The target is a peroxiredoxin from unclassified Chloroflexota.

Target sequence: MPTKGTVSLKSGALRQAATSWKERTEGTGAEGATSPEELLAAAHASCFSMALSARVAKAGAPATKLEVSAKVTFGPLPGGGNGVSSSALSVRASAPGLTAEKLRELAEDAAKNCPLSKALEGNVAISVQSALV

Starting antibody Fv, numbered sequentially along each chain: VH: QVQLVQSGAEVKKPGASVKVSCKASGYTFTFYYMEWVRQAPRQGLEWMGEINLLSDATRLNQKFKDRVTMTRDTSTSTVYMELSSLRSEDTAVYYCARIARGAAFNYWGQGTLVTVSS VL: DIVMTQTPLSLSVTPGQPASISCRSSQSLVYDGGISRLYWYLHKPGQPPQLLIYEASNRFSGVPDRFSGSGSGTDFTLKISRVEAEDVGVYYCMQWSPDSATFGGGTKVEIK

In silico complex, binder last:
Amino acid sequence: MPTKGTVSLKSGALRQAATSWKERTEGTGAEGATSPEELLAAAHASCFSMALSARVAKAGAPATKLEVSAKVTFGPLPGGGNGVSSSALSVRASAPGLTAEKLRELAEDAAKNCPLSKALEGNVAISVQSALV
Amino acid sequence: QVQLVQSGAEVKKPGASVKVSCKASGYTFTFYYMEWVRQAPRQGLEWMGEINLLSDATRLNQKFKDRVTMTRDTSTSTVYMELSSLRSEDTAVYYCARIARGAAFNYWGQGTLVTVSS
Amino acid sequence: DIVMTQTPLSLSVTPGQPASISCRSSQSLVYDGGISRLYWYLHKPGQPPQLLIYEASNRFSGVPDRFSGSGSGTDFTLKISRVEAEDVGVYYCMQWSPDSATFGGGTKVEIK
């Protein structure tokens, strides 16, 4: 595996990011470096955010702000080898008129059914926690 | 191969509780939700709720919300559904079910008959 | 709650003839960019329910092509182009919204 590299998007929407295998498995990250699991977390969080936004709007409580993050765990897999085993989503929502219970239900469904969650299904354990702010 | 093996049939009196277990094997337990569905005699299927097996978060059918508790034990790969304050209308076969990847519920336990009678 | 209305309640069909089952929801089942979260199951006596169609129109793996699903939004149809003896049982539609899953009342299909 190369020890360093860069990635970019064809659209140019994401600036080039450095990657490091050593930082992924041993360190806290070099300055400006990211990792495959951080990029996956960003993609999963983005996918979830859009799916949740649509659900809260359909429920009559459009969000004014959704702050979403994901923590993707890379490490030993149950069947051997290393890989991604979990993605833990977190959302803080500003959505006037939405109850915390309704937010939790919609967030759970979005975490279960957004396109990237469907891609991870069967290989990655997914969880979500939510809070109104 | 995916298997869901449920606890045996139970006979209960009105007002009691029942706890049905569902032991999963053949896959990584926390990678999927578990669903609970029941069918009363000569009645249709009724979804009771689901549990996220990583977090234990639940979504419950509002009809049962105050009477249903769903839990899991990741060390034994076992899910539990407890229904309290039983009524004769709760006589049914109770199923646990898991999705087939990319689709919907298609791996089902064998069912657990719960009979509520005086 | 989303109410699922299924018609007819029963069908008695000559072997080899078509069957059509209707399912109507009280609210749109469209999510995630146009996906109708509507599912069809067959429940045969003595067996667990089996999935036939997912997301309105997709046949599940191993389901014969004589089964087809159609519809979007609130109105859905399951068609069996030629009913066979093995198709006997109770057919259910199911919606799986963010709040809950709800089954229709069922349609019993019998051979006459």

All structures and outcomes here are computational predictions, assessed at the binding interface, rather than measurements.

## Round 1

Heavy-chain R101L + G102R gives a large predicted loss. In the parent sequence, the best design so far, Arg101 of CDR-H3 only grazes the target, while the Gly102 backbone hydrogen-bonds to target Glu121. The variant has no reliable pose. Glycine may allow a loop shape that arginine disfavors, but neither mutation is tested alone.

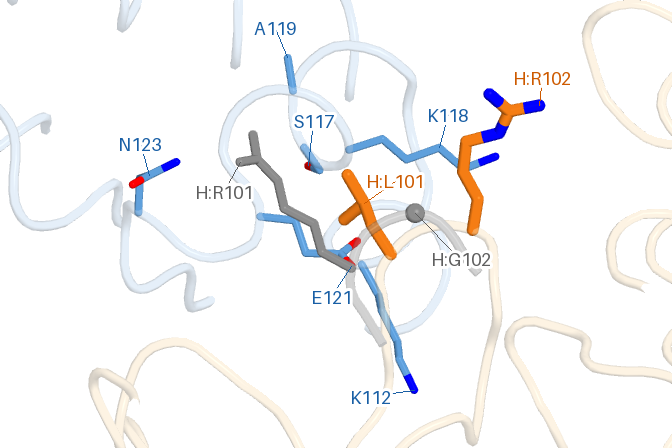
Heavy-chain R101L + G102R is overlaid on the parent pose, with old side chains gray, new ones orange, and target residues, including Ala119, Glu121 and Asn123, blue. Each close-up shows one of several predicted models, with close polar atoms joined by dashes; the discussion ignores those that don't recur across predictions.

## Round 2

Heavy-chain A57Y + light-chain P98S produces a predicted loss. Tyr57 in CDR-H2 adds packing against target Arg104 and Glu108, but its loop loses hydrogen bonds to target Arg104 and Ile126. In CDR-L3, Ser98 hydrogen-bonds to target Asp109 but gives up proline's packing against target Arg55 and Leu106. The new contacts apparently fail to compensate.

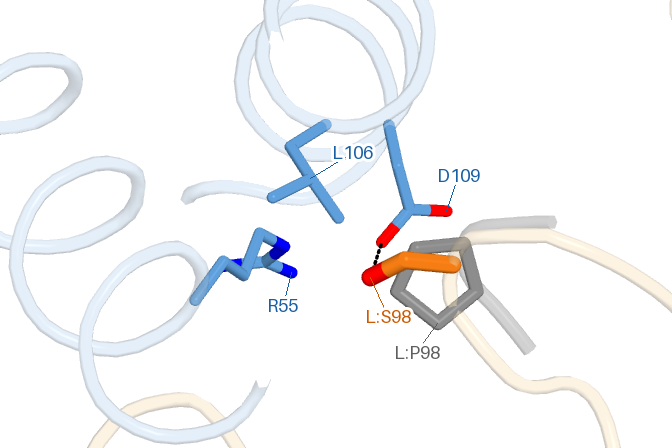
Light-chain P98S is shown with target Arg55, Leu106 and Asp109.

## Round 3

With heavy-chain T58Y + light-chain R37S, the predicted loss is large. Heavy-chain Thr58 hydrogen-bonds through its backbone to target Arg104, and Arg37 in CDR-L1 forms a salt bridge with target Asp109. Serine cannot supply that charge, a possible reason why the variant cannot be placed confidently.

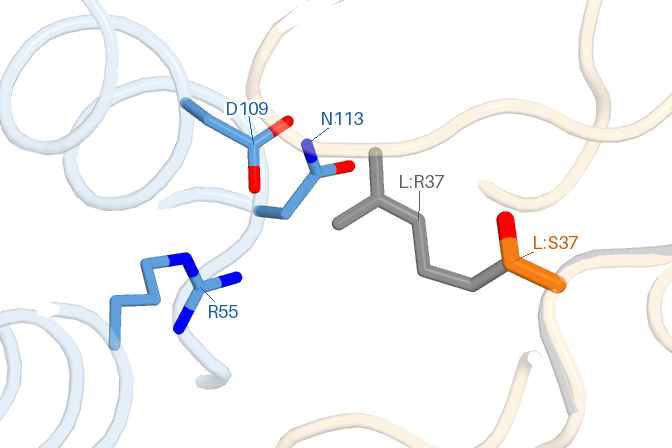
Light-chain R37S is overlaid on the parent pose near target Arg55, Asp109 and Asn113.

## Round 4

Heavy-chain N52Q + light-chain V30T leads to a large predicted loss. Asn52 in CDR-H2 hydrogen-bonds to target Glu108 and the Ile126 backbone, while the light-chain Val30 backbone bonds to target Lys58. Glutamine's extra methylene could misplace the amide, although the new pose is too uncertain to tell.

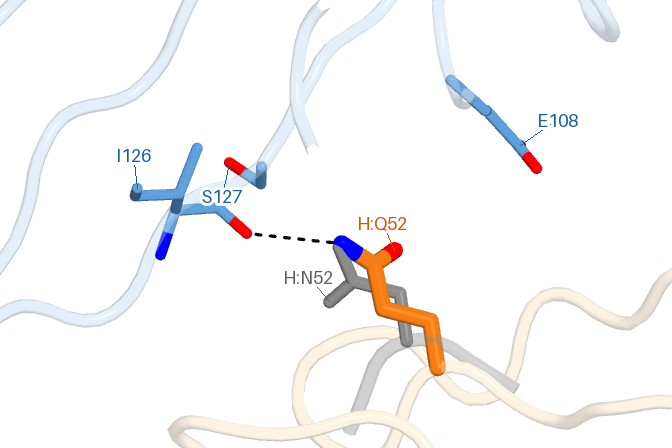
Heavy-chain N52Q appears with target Glu108, Ile126 and Ser127.

## Round 5

The pair heavy-chain L54A + R101P brings a large predicted loss. Leu54 in CDR-H2 lies against the target strand from Ala125 to Ser127. Alanine would cover less of it, and proline may restrict CDR-H3. Without a dependable pose, both explanations remain inferences.

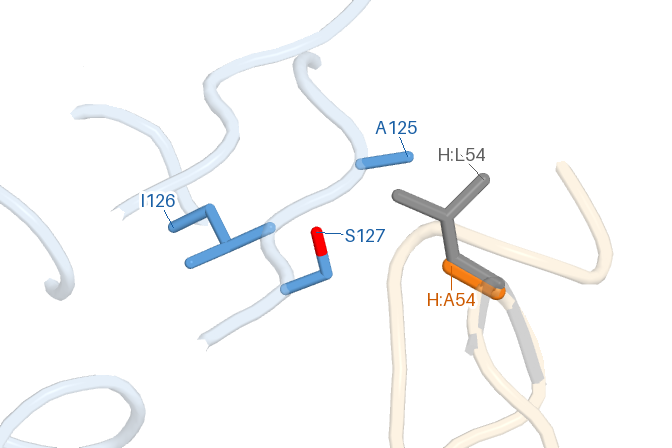
Heavy-chain L54A is overlaid on the parent pose beside target Ala125, Ile126 and Ser127.

## Round 6

For heavy-chain L54Y + light-chain D32Q, the result is a large predicted loss. Tyrosine may crowd the target strand where leucine fits, and neutral glutamine cannot keep the salt bridge from light-chain Asp32 to target Arg55. No clear binding geometry emerges to distinguish these causes.

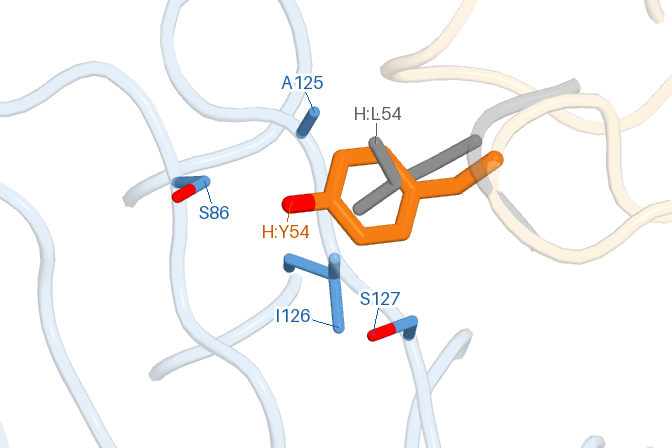
Heavy-chain L54Y is overlaid on the parent pose with target Ser86 and Ala125 to Ser127.

## Round 7

Heavy-chain G102V + light-chain I35S yields a predicted loss. Light-chain Ile35 only brushes target Lys118, whereas heavy-chain Gly102 hydrogen-bonds to target Glu121. The new pose is uncertain, but the result fits round 1 in suggesting that this glycine is hard to replace.

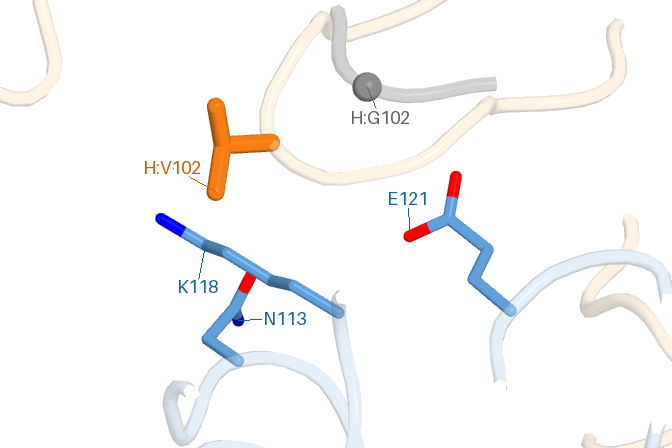
Heavy-chain G102V is overlaid on the parent pose near target Asn113, Lys118 and Glu121.

## Round 8

Combining heavy-chain R59Y + G102R causes a large predicted loss. Arg59 in CDR-H2 rests against target Glu105, Glu108 and Asp109, forming a salt bridge with the last. Tyrosine lacks the charge to complement this acidic helix. However, the pose is unresolved, and replacing heavy-chain Gly102 could also explain the result.

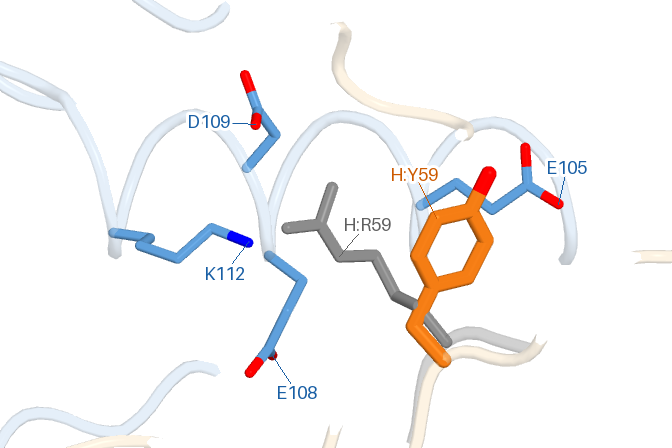
Heavy-chain R59Y is shown with target Glu105, Glu108, Asp109 and Lys112.

## Round 9

Heavy-chain F31H + A57Y gives a predicted gain and becomes the parent sequence. His31 in CDR-H1 keeps phenylalanine's packing along target Gly122 to Ala125, and its polar ring adds a hydrogen bond to the Gly122 backbone. Heavy-chain Tyr57 lies against target Arg104 and Glu108, with the same CDR-H2 hydrogen bonds lost as in round 2. The differing outcomes therefore suggest a benefit from F31H, a cost from light-chain P98S, or both.

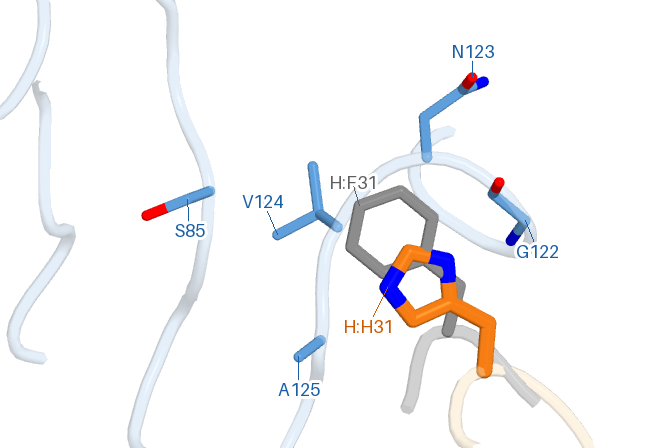
Heavy-chain F31H appears with target Ser85 and Gly122 to Ala125.

## Round 10

Heavy-chain N52S + S55D results in a large predicted loss. Serine may be too short to keep the hydrogen bond from heavy-chain Asn52 to target Glu108. Heavy-chain Ser55 skims target Arg104 and Glu108, so aspartate there could repel the same glutamate. No reliable pose is available to check either idea.

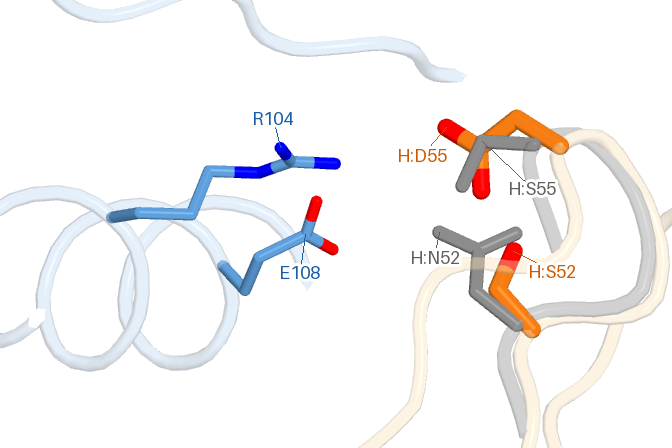
Heavy-chain N52S + S55D is overlaid on the parent pose beside target Arg104 and Glu108.

## Round 11

With light-chain S97Y + D99R in CDR-L3, a large predicted loss follows. Light-chain Ser97 lightly touches target Asp109, and light-chain Asp99 sits near the like-charged target Glu105. Reversing that charge should ease repulsion, yet the variant has no convincing pose. Two bulky side chains may exceed the available space.

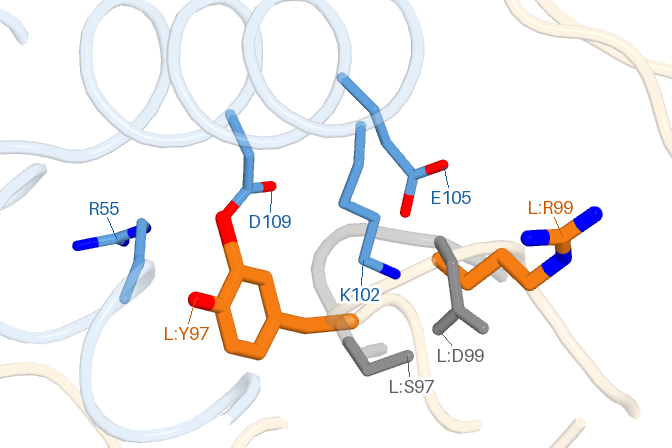
Light-chain S97Y + D99R is shown with target Arg55, Lys102, Glu105 and Asp109.

## Round 12

Heavy-chain H31Y + Y32R produces a predicted loss. Heavy-chain Arg32 trades tyrosine's packing for a salt bridge with target Glu121, but neighboring Tyr31 keeps none of histidine's steady contacts. The salt bridge from heavy-chain Glu35 to target Lys112 also disappears, along with two CDR-H3 interactions. One new charge pair seems insufficient to repay these losses.

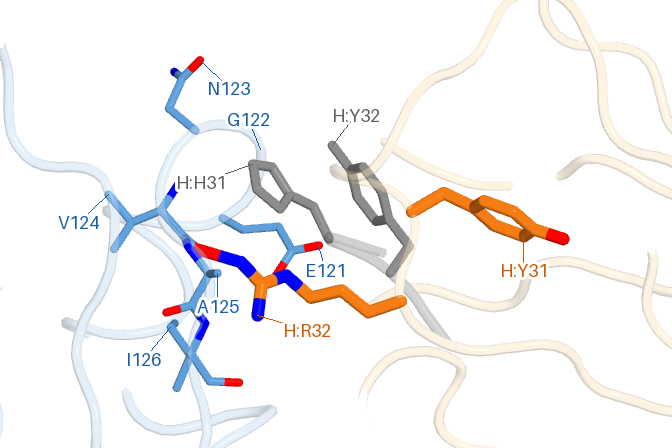
Heavy-chain H31Y + Y32R appears with target Glu121 to Ile126.

## Round 13

For heavy-chain Y33F + Y57H, the predicted loss is large. Phenylalanine lacks the hydroxyl with which heavy-chain Tyr33 can hydrogen-bond to target Glu108, and histidine offers a smaller ring to target Arg104 and Glu108. Either might matter, but the variant's placement is uncertain.

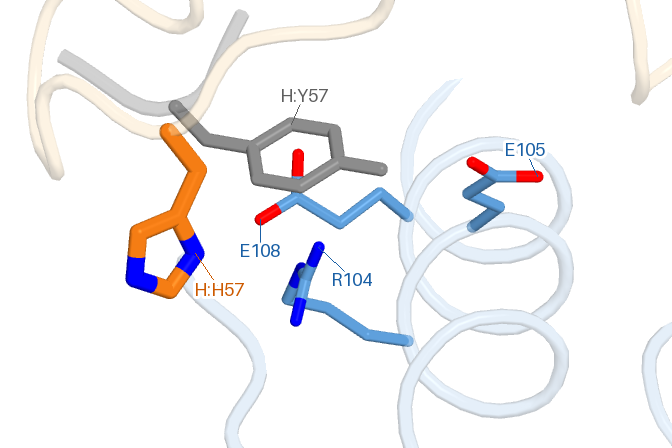
Heavy-chain Y57H is shown with target Arg104, Glu105 and Glu108.

## Round 14

Heavy-chain I99S + light-chain G34Y yields a predicted gain, and both mutations join the parent sequence. Neither new residue contacts the target steadily, and isoleucine's packing against target Glu121 is gone. Instead, heavy-chain Arg101 gains a hydrogen bond to the target Ala111 backbone and packing against target Lys112 and Ser117. A smaller residue at heavy-chain position 99 may let CDR-H3 settle differently, though the two mutations cannot be separated. The gain comes despite lost contacts from heavy-chain Tyr32, Tyr33 and Glu35, so the Tyr33 hydrogen bond appears dispensable here.

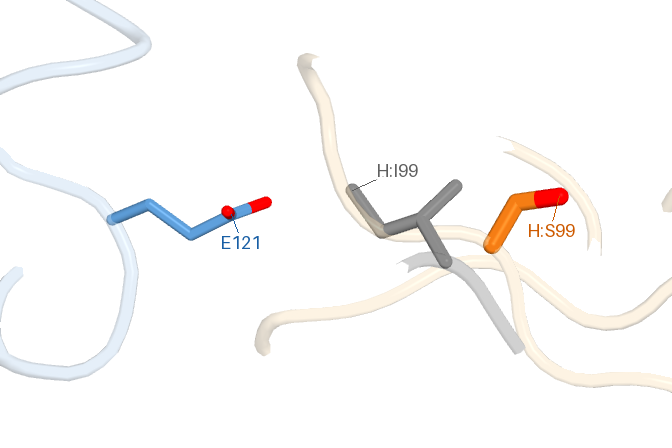
Heavy-chain I99S appears with target Glu121.

## Round 15

Heavy-chain H31F + R101P brings a large predicted loss. Phenylalanine covers the same target residues as histidine, which points to the proline as the likelier cause. In the parent sequence, heavy-chain Arg101 forms a salt bridge with target Glu121 and hydrogen bonds to target Ala111 and Glu121. Proline, lacking both a charge and a backbone NH, keeps only packing against target Lys118 and Glu121. New contacts from its loop neighbors apparently do not make up the difference.

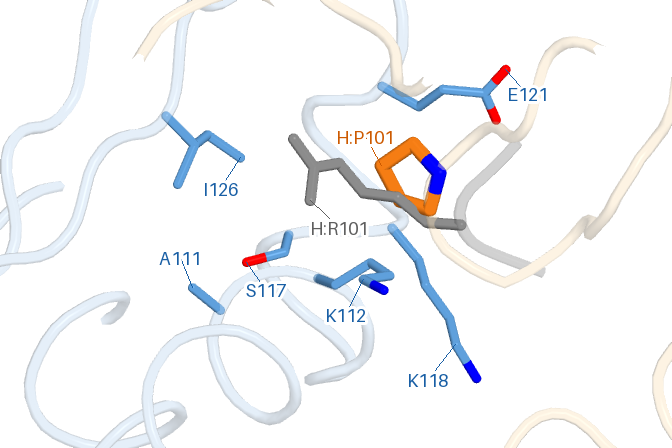
Heavy-chain R101P is shown with target Ala111, Lys112, Ser117, Lys118, Glu121 and Ile126.

## Round 16

Light-chain W96E + D99S leads to a predicted gain and is carried forward. In CDR-L3, Glu96 replaces tryptophan's packing against target Lys112 with a salt bridge, although it lies near the like-charged target Asp109. Light-chain Ser99 removes a negative charge beside target Glu105, and heavy-chain Arg101 adds a hydrogen bond to the target Lys112 backbone. Better charge matching at either mutated position is a plausible explanation.

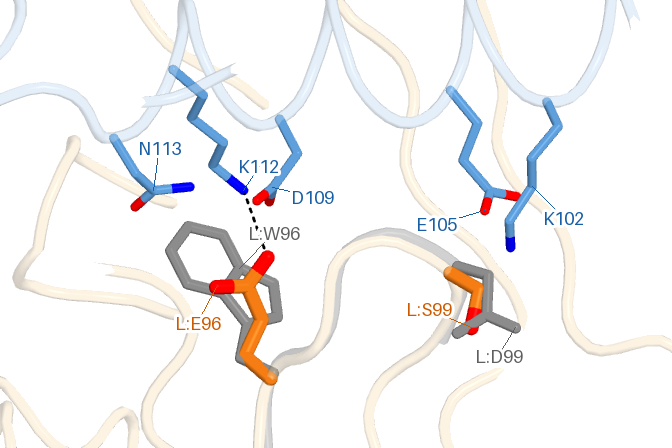
Light-chain W96E + D99S appears with target Lys102, Glu105, Asp109, Lys112 and Asn113.

## The resulting design

The best design combines heavy-chain F31H + A57Y + I99S with light-chain G34Y + W96E + D99S. It shows a large predicted gain over the start and has a confidently modelled interface.

Final sequence: VH: QVQLVQSGAEVKKPGASVKVSCKASGYTFTHYYMEWVRQAPRQGLEWMGEINLLSDYTRLNQKFKDRVTMTRDTSTSTVYMELSSLRSEDTAVYYCARSARGAAFNYWGQGTLVTVSS VL: DIVMTQTPLSLSVTPGQPASISCRSSQSLVYDGYISRLYWYLHKPGQPPQLLIYEASNRFSGVPDRFSGSGSGTDFTLKISRVEAEDVGVYYCMQESPSSATFGGGTKVEIK

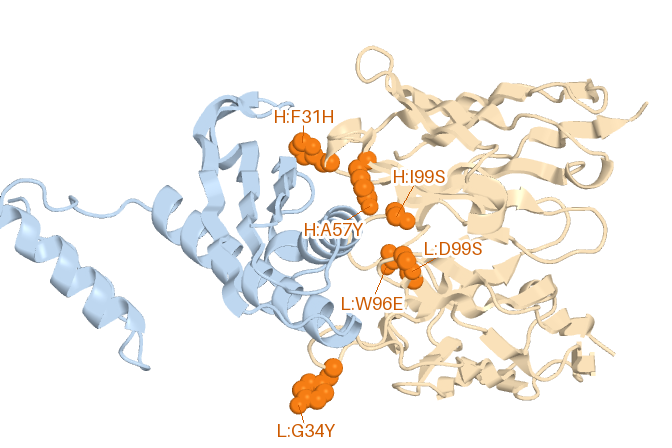
The final complex shows the target in pale blue and the binder in pale orange, with mutated side chains as orange spheres.

The predictions favor a binder that matches the charges on the target's helices. Heavy-chain Glu50 and light-chain Glu96 pair with target Lys112, while light-chain Asp32, Arg37 and Glu55 pair with target Arg55, Asp109 and Lys118, respectively. Heavy-chain position 101 suits a long, positive arginine, which reaches both target Glu121 and the backbone of target Ala111 and Lys112.

Elsewhere on the heavy chain, they favor a compact polar ring at 31 against target Gly122 to Ala125, a medium-sized hydrophobic residue at 54 against the target strand, and a short amide at 52 and a tyrosine at 57 beside target Glu108.

They disfavor variants that put proline at heavy-chain 101, replace heavy-chain Gly102 or light-chain Pro98, resize heavy-chain Asn52 or Leu54, remove the CDR-L1 salt bridges, or add bulk at light-chain 97 and 99. Because every mutation comes with a partner, each of these single-position preferences remains an inference.